# Substitutions in an antibody Fv against a Thalassotalea euphylliae DUF3630 protein

This site asks a binder to satisfy several kinds of chemistry at once. On the DUF3630 family protein from Thalassotalea euphylliae, exposed strand backbone and hydrophobic side chains lie among an arginine, an aspartate and several amides. Covering the hydrophobic parts also takes water away from their polar neighbours, which then need new partners.

Target sequence: MQQLTPSSSLAISAVWQRDDHLDIRFDGEFDEEDFTPLTQRVLDRLDNARVLENIPGADRHNVRFSLQLAGQNGYFVLNFEVYSQSCWLAAESDSELLILTELHHLLSGGT

Starting Fv: VH: EVQLVESGGGLVQPGGSLRLSCAASEFTVSDNEMSWVRQAPGKGLEWVSVIDPGGYISYADSVKGRFTISRDSSKNTLYLQMNSLRAEDTAVYYCARGDYVMGFLYWGQGTLVTVSS VL: DIQMTQPPSPLFASVGDRVTITCRASQSVKKNVAWYQQKPGKAPKLLIYKASNLHSGVPSRFSGSGSETEFTLTISSLQPDDFATYYCQQYQYIPTTFGQGTKVEIK

Backbone model:
């Protein structure tokens, strides 16, 4: 018996850049069942993203992923927290901070 | 002109150790995603381990705790240290260079590891 | 881990046949699937990357299609050189995983 992965209908509605992370807003509330499809939704906007590790939890979910831009690897964590309805994409170190502005453009549908 | 040459395979008893090497030419090992992929006789391909330019390392569950991937930039060589070897580790071991776009574009010709009494 | 499932081996075919090999992922891997050809005693050889892009030097009779969970490798007119084992691989997730392989044998 084949089971299809549930698909979330939620879409990214806004992205704000902070000092060391991007805050991501969806057009509705998410729960634990949305973690996988929303992760895919975010990463689909980021060309050549690769999932390195999923850290599941009841009310939190962390996805470590990497991007290869201009021949360099950057490491990031996409975080979800159900209680606060928060989603944020954080650089793992200061070396990734320079890439955050580009990621902001990509997630916002820009150039 | 890209070449990957594996070496260090051979016959070893269960519980033994072996270190595989993969010498690379025409590209820098430390600037690229490098993997080990193995194939047991008559079986399919199984990814074993990866090291990427940023130093991220991961292992297949079947070898975690026993195998260690590393590289030496001065020798442009990738290594796989295999400890506590088991019969099921018997395979041809390939070194492969991957990338996020093309998967495993370059492969070596493999080195055979046989674990038997 | 993402399971990649290929049809049972062997697949029997004759020179000139259209051969289709499918590969199913246990969850979406978008277009991050590669196809490899392997002959006995040789390393795998990349044929297709990103589901549908033909690698340089690969004959145009090979093609790939699909996205998300369903992928297909097609050989439009099988040649004697094409009797080999074919593997799909997803590289969206670590650990990267391969299908079990589909051996194409002479009928």
């Amino acid at each position: 018996m084949q089971q299809l992965t549930p698909s979330s209908s939620l879409a990214i509605s806004a992205v704000w850049q902070r000092d060391d992370h991007l805050d991501i807003r969806f057009d509705g509330e998410f729960d634990e069942e949305d973690f996988t499809p929303l992760t895919q939704r975010v990463l689909d906007r980021l060309d050549n993203a690769r999932v390195l590790e999923n850290i599941p939890g009841a009310d939190r979910h962390n996805v470590r992923f990497s991007l290869q831009l201009a021949g360099q690897n950057g490491y990031f964590v996409l975080n979800f927290e159900v209680y606060s309805q928060s989603c944020w994409l954080a650089a793992e170190s200061d070396s990734e901070l320079l890439i955050l502005t580009e990621l902001h453009h990509l997630l916002s549908g820009g150039t | 002109e890209v070449q990957l040459v594996e070496s260090g395979g051979g016959l070893v008893q269960p519980g033994g150790s072996l270190r595989l090497s993969c010498a690379a030419s025409e590209f820098t090992v430390s600037d690229n995603e490098m993997s080990w992929v193995r194939q047991a006789p008559g079986k399919g391909l199984e990814w074993v381990s990866v090291i990427d330019p940023g130093g991220y390392i991961s292992y297949a569950d079947s070898v975690k705790g026993r195998f260690t991937i590393s590289r030496d930039s001065s020798k442009n060589t990738l290594y796989l240290q295999m400890n506590s070897l088991r019969a099921e580790d018997t395979a041809v071991y390939y070194c492969a260079r991957g990338d996020y776009v093309m998967g495993f574009l370059y492969w070596g010709q493999g080195t055979l590891v046989t674990v038997s009494s | 881990d993402i399971q990649m499932t290929q049809p049972p081996s062997p697949l029997f075919a004759s020179v000139g046949d259209r051969v289709t090999i499918t590969c199913r992922a246990s969850q979406s891997v978008k277009k991050n699937v590669a196809w490899y050809q392997q002959k006995p005693g040789k390393a795998p050889k990349l044929l297709i990357y990103k589901a549908s892009n033909l690698h340089s030097g690969v004959p145009s009779r090979f093609s790939g299609s699909g996205s998300e969970t369903e992928f297909t490798l097609t050989i439009s007119s099988l040649q004697p050189d094409d009797f080999a084992t074919y593997y799909c691989q997803q590289y969206q997730y670590i650990p990267t995983t391969f299908g079990q392989g589909t051996k194409v044998e002479i009928k």

Every structure and binding effect described here is a computational prediction, not a measurement. Binder residues carry the label VH or VL, numbered sequentially along each chain rather than by an antibody scheme, and unlabelled residues belong to the target. Each candidate is made from the incumbent, the best design so far, and compared with it.

## VL I94L

Under VL I94L, predicted affinity for the target goes down. In CDR-L3, VL Ile94 packs against Arg50 and Leu52 and shares a backbone hydrogen bond with Val51. Leucine keeps all of this, so the contacts do not explain the loss. Moving the branch away from the beta carbon may suit this strand-like pairing less well. The starting design stays.

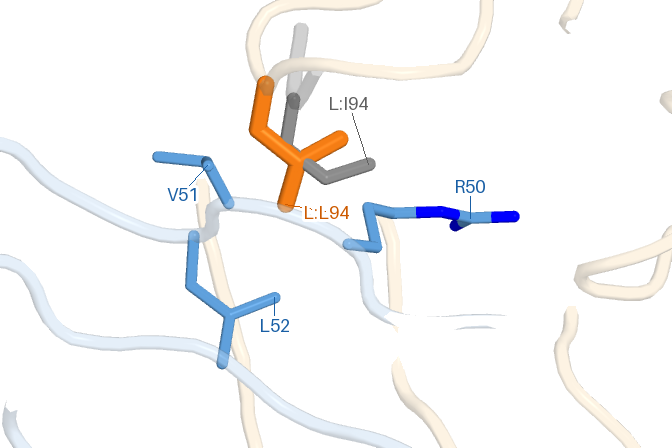
VL I94L beside Arg50, Val51 and Leu52, with the old side chain gray, the new one orange and target residues blue. Here and below, any dashes link polar atoms that lie close in one sampled model; the text goes by what most predictions agree on, which may be fewer bonds.

## VH G54N

In silico, VH G54N should lower affinity. The backbone of VH Gly54, in CDR-H2, hydrogen-bonds to Tyr75, whereas asparagine packs against that residue without the bond. Glycine may allow a loop shape that a side chain makes less comfortable. The substitution is dropped.

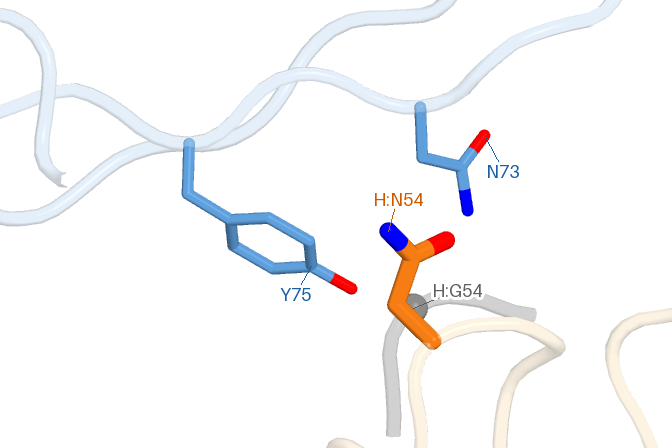
VH G54N with target Asn73 and Tyr75.

## VH Y100D

Between VH Y100D and the incumbent, predicted binding favors the incumbent by a wide margin. VH Tyr100, in CDR-H3, lies against Asn48, Arg50, Ser66, Leu67 and Gln68 and hydrogen-bonds to Ser66 and Asn73. With aspartate, the complex cannot be modelled reliably. A short, charged side chain probably cannot fill this space and is costly to bury, even near an arginine.

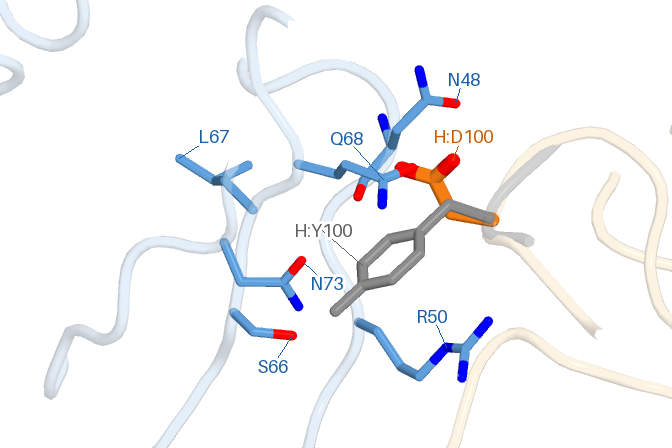
VH Y100D, laid onto the earlier design's pose, with Asn48, Arg50, Ser66, Leu67, Gln68 and Asn73.

## VH Y100F

The binder is changed by VH Y100F, and what follows for predicted binding is impairment. Phenylalanine preserves the packing but loses the hydrogen bonds to Ser66 and Asn73. Since only the hydroxyl is removed, the comparison suggests that this polar tip contributes beyond the ring itself. Tyrosine stays.

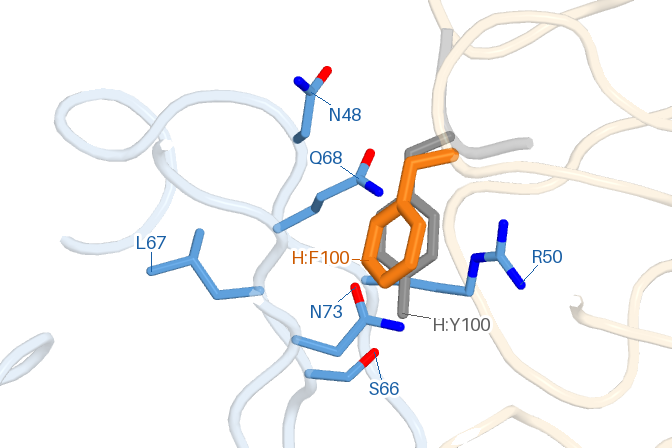
VH Y100F amid Asn48, Arg50, Ser66, Leu67, Gln68 and Asn73.

## VH Y100S

The computed affinity of the VH Y100S candidate, set against the incumbent, comes out behind. Serine gives up the tyrosine's packing and its bonds to Ser66 and Asn73, bonding instead to the backbone of Asn48. The VH Asp99 backbone also gains a hydrogen bond to Arg50. A hydroxyl apparently does not suffice without the ring that fills the space and extends its reach.

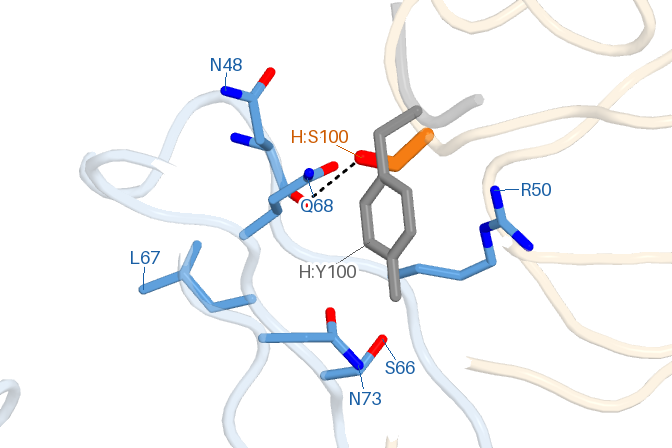
VH Y100S with target Asn48, Arg50, Ser66, Leu67, Gln68 and Asn73.

## VH G55A with VH Y100K

The modelled grip of the candidate carrying VH G55A and VH Y100K loosens. CDR-H2 position 55 only grazes Tyr75, as glycine or alanine. Lysine retains much of the tyrosine's packing and the Ser66 bond, but loses Gln68 and Asn73. Elsewhere, the VH Asp99 backbone bonds to Arg50 and VL Ile94 stops packing against Leu52. A flexible chain may be an incomplete substitute for the ring, although the effects of the two substitutions cannot be separated. Neither is kept.

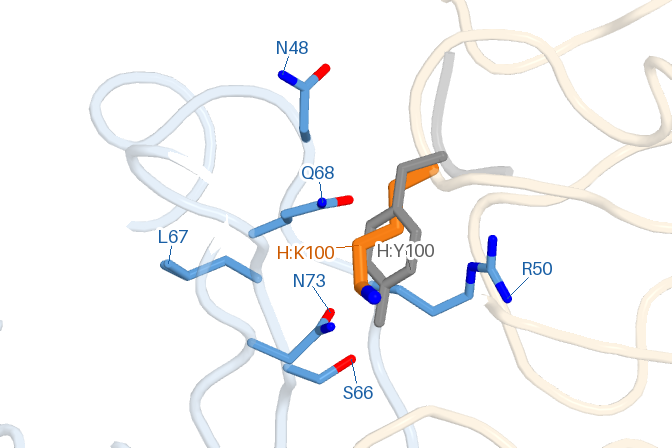
VH Y100K among Asn48, Arg50, Ser66, Leu67, Gln68 and Asn73.

## VH Y56A

Under VH Y56A, predicted affinity goes down sharply. VH Tyr56, in CDR-H2, packs against Leu52 and Tyr75 and hydrogen-bonds to the Leu52 backbone. The alanine candidate yields no dependable pose. A methyl group can neither span those side chains nor supply the bond, which suggests that the tyrosine is an anchor. It stays.

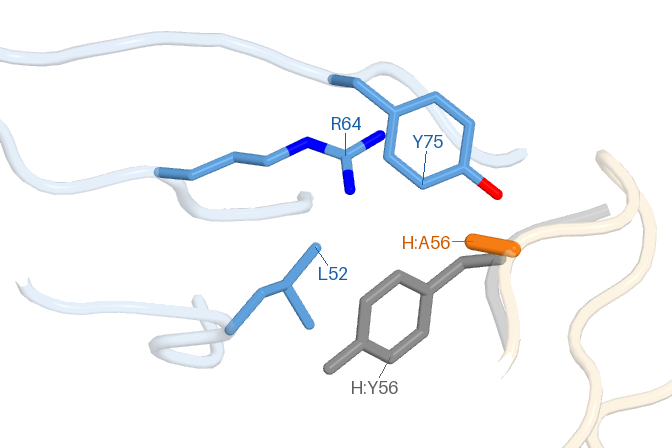
VH Y56A, laid onto the earlier design's pose, with Leu52, Arg64 and Tyr75.

## VL I94V

In silico, VL I94V should leave affinity about the same. Valine keeps the packing against Arg50 and Leu52 and the backbone bond with Val51. It shares isoleucine's beta branch, which leucine lacks, so shape near the backbone may matter more than length. With no gain, isoleucine is retained.

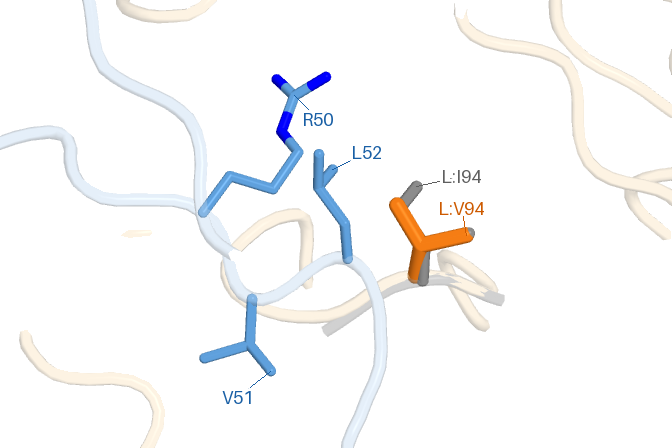
VL I94V beside Arg50, Val51 and Leu52.

## VH Y56H with VH Y100P

Between the incumbent and the pair VH Y56H and VH Y100P, a large predicted advantage goes to the incumbent. Both tyrosines are replaced, one from the Leu52 and Tyr75 patch and one from beside Ser66, and no trustworthy pose emerges. Histidine is shorter and more polar, while proline lacks reach and constrains the loop. Either or both could be responsible.

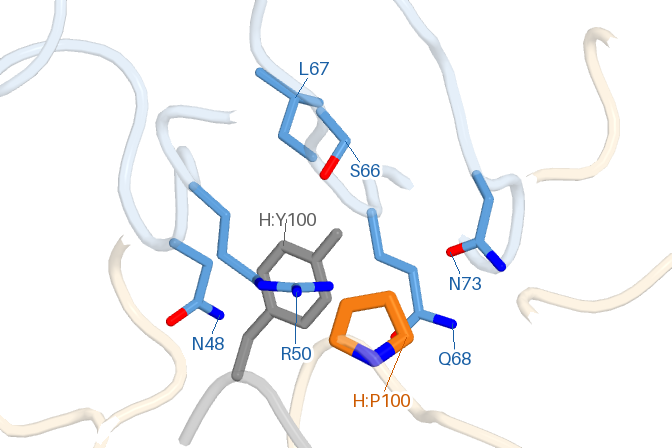
VH Y100P with target Asn48, Arg50, Ser66, Leu67, Gln68 and Asn73.

## VH D52H

Changing the binder by VH D52H brings a predicted impairment of binding. VH Asp52, in CDR-H2, hydrogen-bonds to Asn73 and Tyr75 and packs against the latter. Histidine keeps the Tyr75 contacts but loses Asn73, while the VH Asp99 backbone gains a bond to Arg50. The loss of negative charge near Arg50 may matter as well as the missing bond. Aspartate stays.

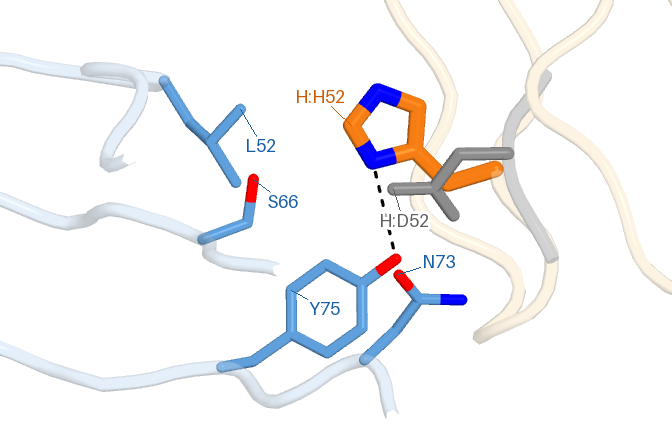
VH D52H with target Leu52, Ser66, Asn73 and Tyr75.

## VL Y93W

The computed affinity of the VL Y93W candidate comes out far behind the incumbent's. In CDR-L3, VL Tyr93 packs against Val51 and hydrogen-bonds to Gln40 on the target's helix. Tryptophan keeps the packing and loses the bond. That alone seems too little for so large a drop, and the broader ring may also fit poorly. The substitution is dropped.

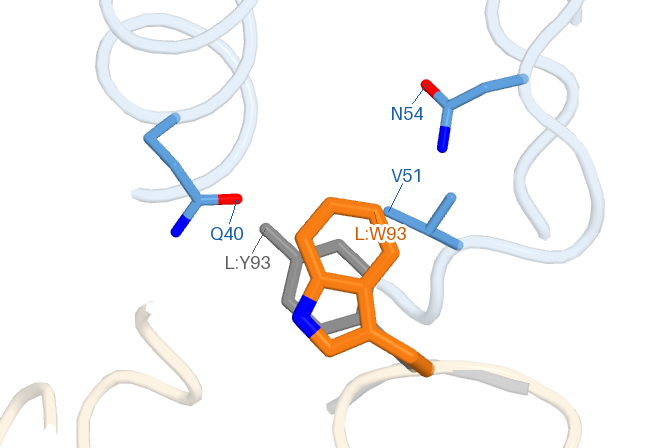
VL Y93W near Gln40, Val51 and Asn54.

## VL Y91H with VL Q92Y

With VL Y91H and VL Q92Y in CDR-L3, the modelled grip on the target tightens. VL His91 keeps the backbone hydrogen bond to Arg50. VL Tyr92 gives up the glutamine's bond to the Ala49 backbone, preserves the backbone pairing with Val51 and adds packing against Gln40 and Val51. VL Lys50 loses its bond to Asn48.

The added aromatic surface plausibly outweighs the lost bonds, but neither substitution is tested alone. Both are carried forward in the new incumbent.

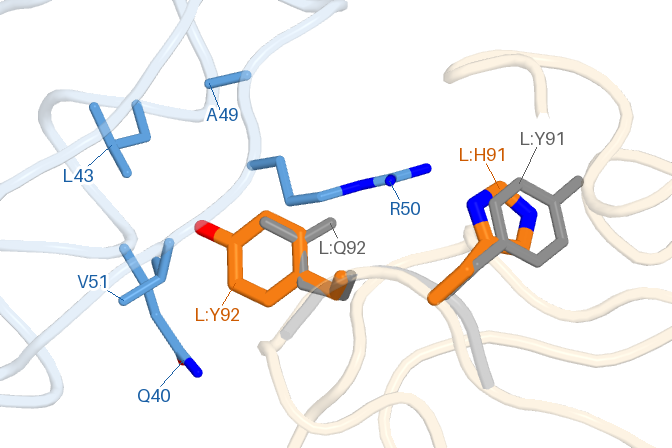
VL Y91H and VL Q92Y with Gln40, Leu43, Ala49, Arg50 and Val51.

## VH V101N

Under VH V101N, predicted affinity holds roughly steady. Valine and asparagine alike only brush Asn48 from CDR-H3. Elsewhere, the bond from VH Asp52 to Asn73 disappears, as do the VL Ser28 backbone bond and VL Tyr92 packing at Gln40. The even result suggests that these contacts are marginal. Valine is retained.

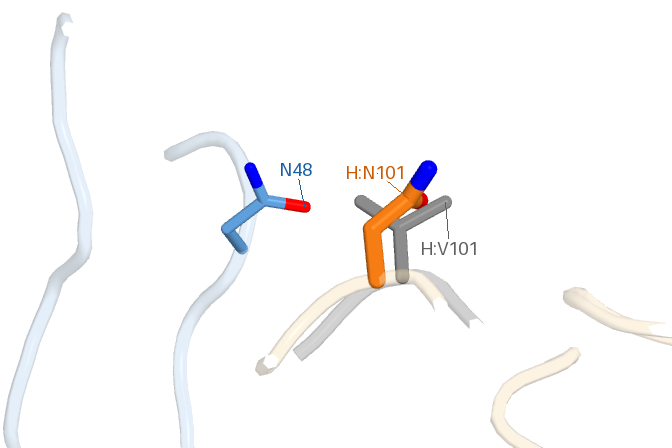
VH V101N beside target Asn48.

## VH P53G

In silico, VH P53G should raise affinity. VH Pro53, in CDR-H2, packs against Asn73, which glycine scarcely reaches. The bond from VH Asp52 to Asn73 and the packing of VL Tyr92 against Gln40 are also lost, so the contacts do not account for the gain. Removing proline's constraint may let the loop settle more favorably. This candidate becomes the incumbent.

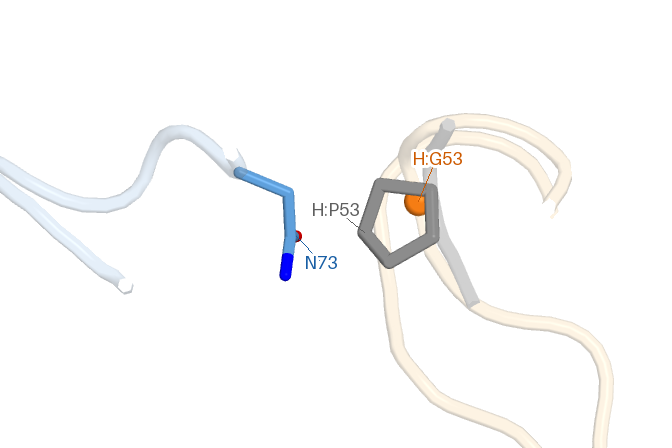
VH P53G beside target Asn73.

## VL K30S

Between VL K30S and the incumbent, the advantage in predicted binding goes to the candidate. VL Lys30, in CDR-L1, packs against Gln40 and Asp44 and forms a salt bridge with Asp44. Serine makes a hydrogen bond to Asp44 instead, and Gln40 gains bonds from VL Ser28 and the framework residue VL Glu68.

An exposed salt bridge can be worth little once desolvation and the ordering of a long side chain are paid for. The smaller serine may also give its neighbours access to the helix. It is carried forward.

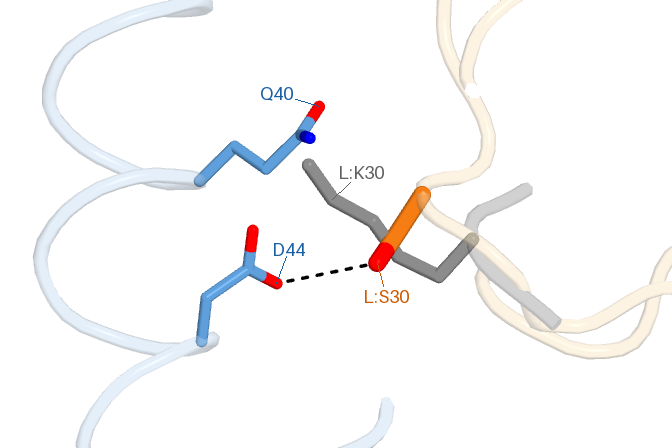
VL K30S with target Gln40 and Asp44.

## VH D52K

The binder is changed by VH D52K, and a severe impairment of binding is predicted. The incumbent's aspartate hydrogen-bonds to Tyr75, whereas lysine only packs there and brings positive charge close to Arg50. VH Tyr100 also loses a backbone bond to Gln68. A new salt bridge from VL Lys50 to Asp47 and a new bond from VL His91 to Arg50 do not compensate. Repulsion would explain why lysine costs more than the largely neutral histidine did earlier. Aspartate stays.

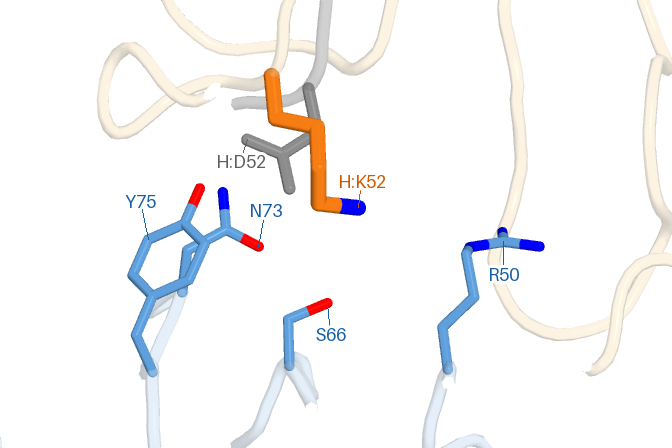
VH D52K with target Arg50, Ser66, Asn73 and Tyr75.

## VH G54Y

The computed affinity of the VH G54Y candidate, set against the incumbent, comes out behind. VH Gly54 now makes only glancing contact with Asn73 and Tyr75. Tyrosine packs against Gln72, Asn73 and Tyr75 and bonds to the backbones of Gly71 and Asn73. However, VH Tyr100 loses its backbone bond to Gln68, and VL Glu68 lies near the like-charged Asp44. As with asparagine, adding a side chain may disturb the loop or the Fv's seating. Glycine is retained.

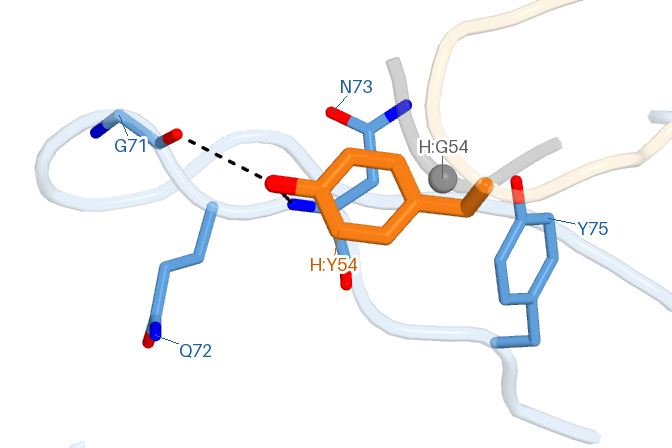
VH G54Y with target Gly71, Gln72, Asn73 and Tyr75.

## The final design

The best design combines VH P53G with VL K30S, Y91H and Q92Y. Its predicted binding is far better than the starting design's, and its interface is modelled with confidence.

Final Fv: VH: EVQLVESGGGLVQPGGSLRLSCAASEFTVSDNEMSWVRQAPGKGLEWVSVIDGGGYISYADSVKGRFTISRDSSKNTLYLQMNSLRAEDTAVYYCARGDYVMGFLYWGQGTLVTVSS VL: DIQMTQPPSPLFASVGDRVTITCRASQSVSKNVAWYQQKPGKAPKLLIYKASNLHSGVPSRFSGSGSETEFTLTISSLQPDDFATYYCQQHYYIPTTFGQGTKVEIK

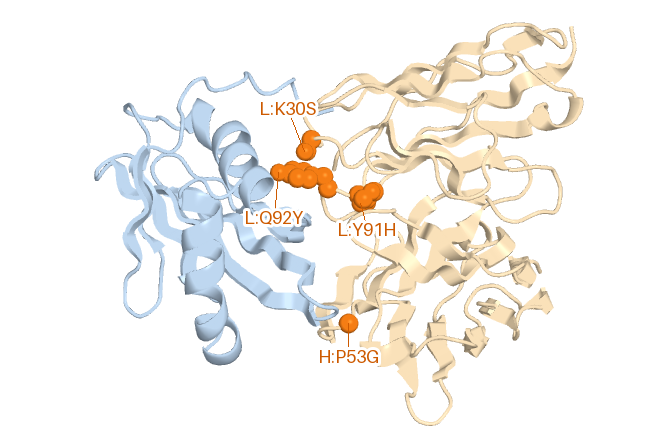
The whole final complex, with the target pale blue, the binder pale orange and side chains that differ from the start as orange spheres.

## What this target wants from a binder

The predictions favor two VH tyrosines as anchors. VH Tyr100 supplies a ring against Asn48, Arg50 and Ser66 to Gln68, plus a hydroxyl for Ser66 and Asn73. VH Tyr56 covers Leu52, Arg64 and Tyr75. Near Arg50 they favor acidic residues, with VH Glu33 forming a salt bridge to it and VH Asp52 bonding to Tyr75. Glycine is preferred at VH positions 53 and 54.

CDR-L3 holds the Arg50 to Leu52 strand through backbone hydrogen bonds. Here the predictions favor VL His91 and VL Tyr92 as a pair, VL Tyr93 against Val51, and beta-branched isoleucine or valine at VL position 94. At the helix they favor serine over lysine at VL position 30, with polar neighbours serving Gln40.

They argue against shrinking either anchor, placing positive charge at VH position 52, adding a side chain at VH position 54, and using tryptophan at VL position 93 or leucine at VL position 94. Extra contacts alone do not ensure better predicted binding at this site.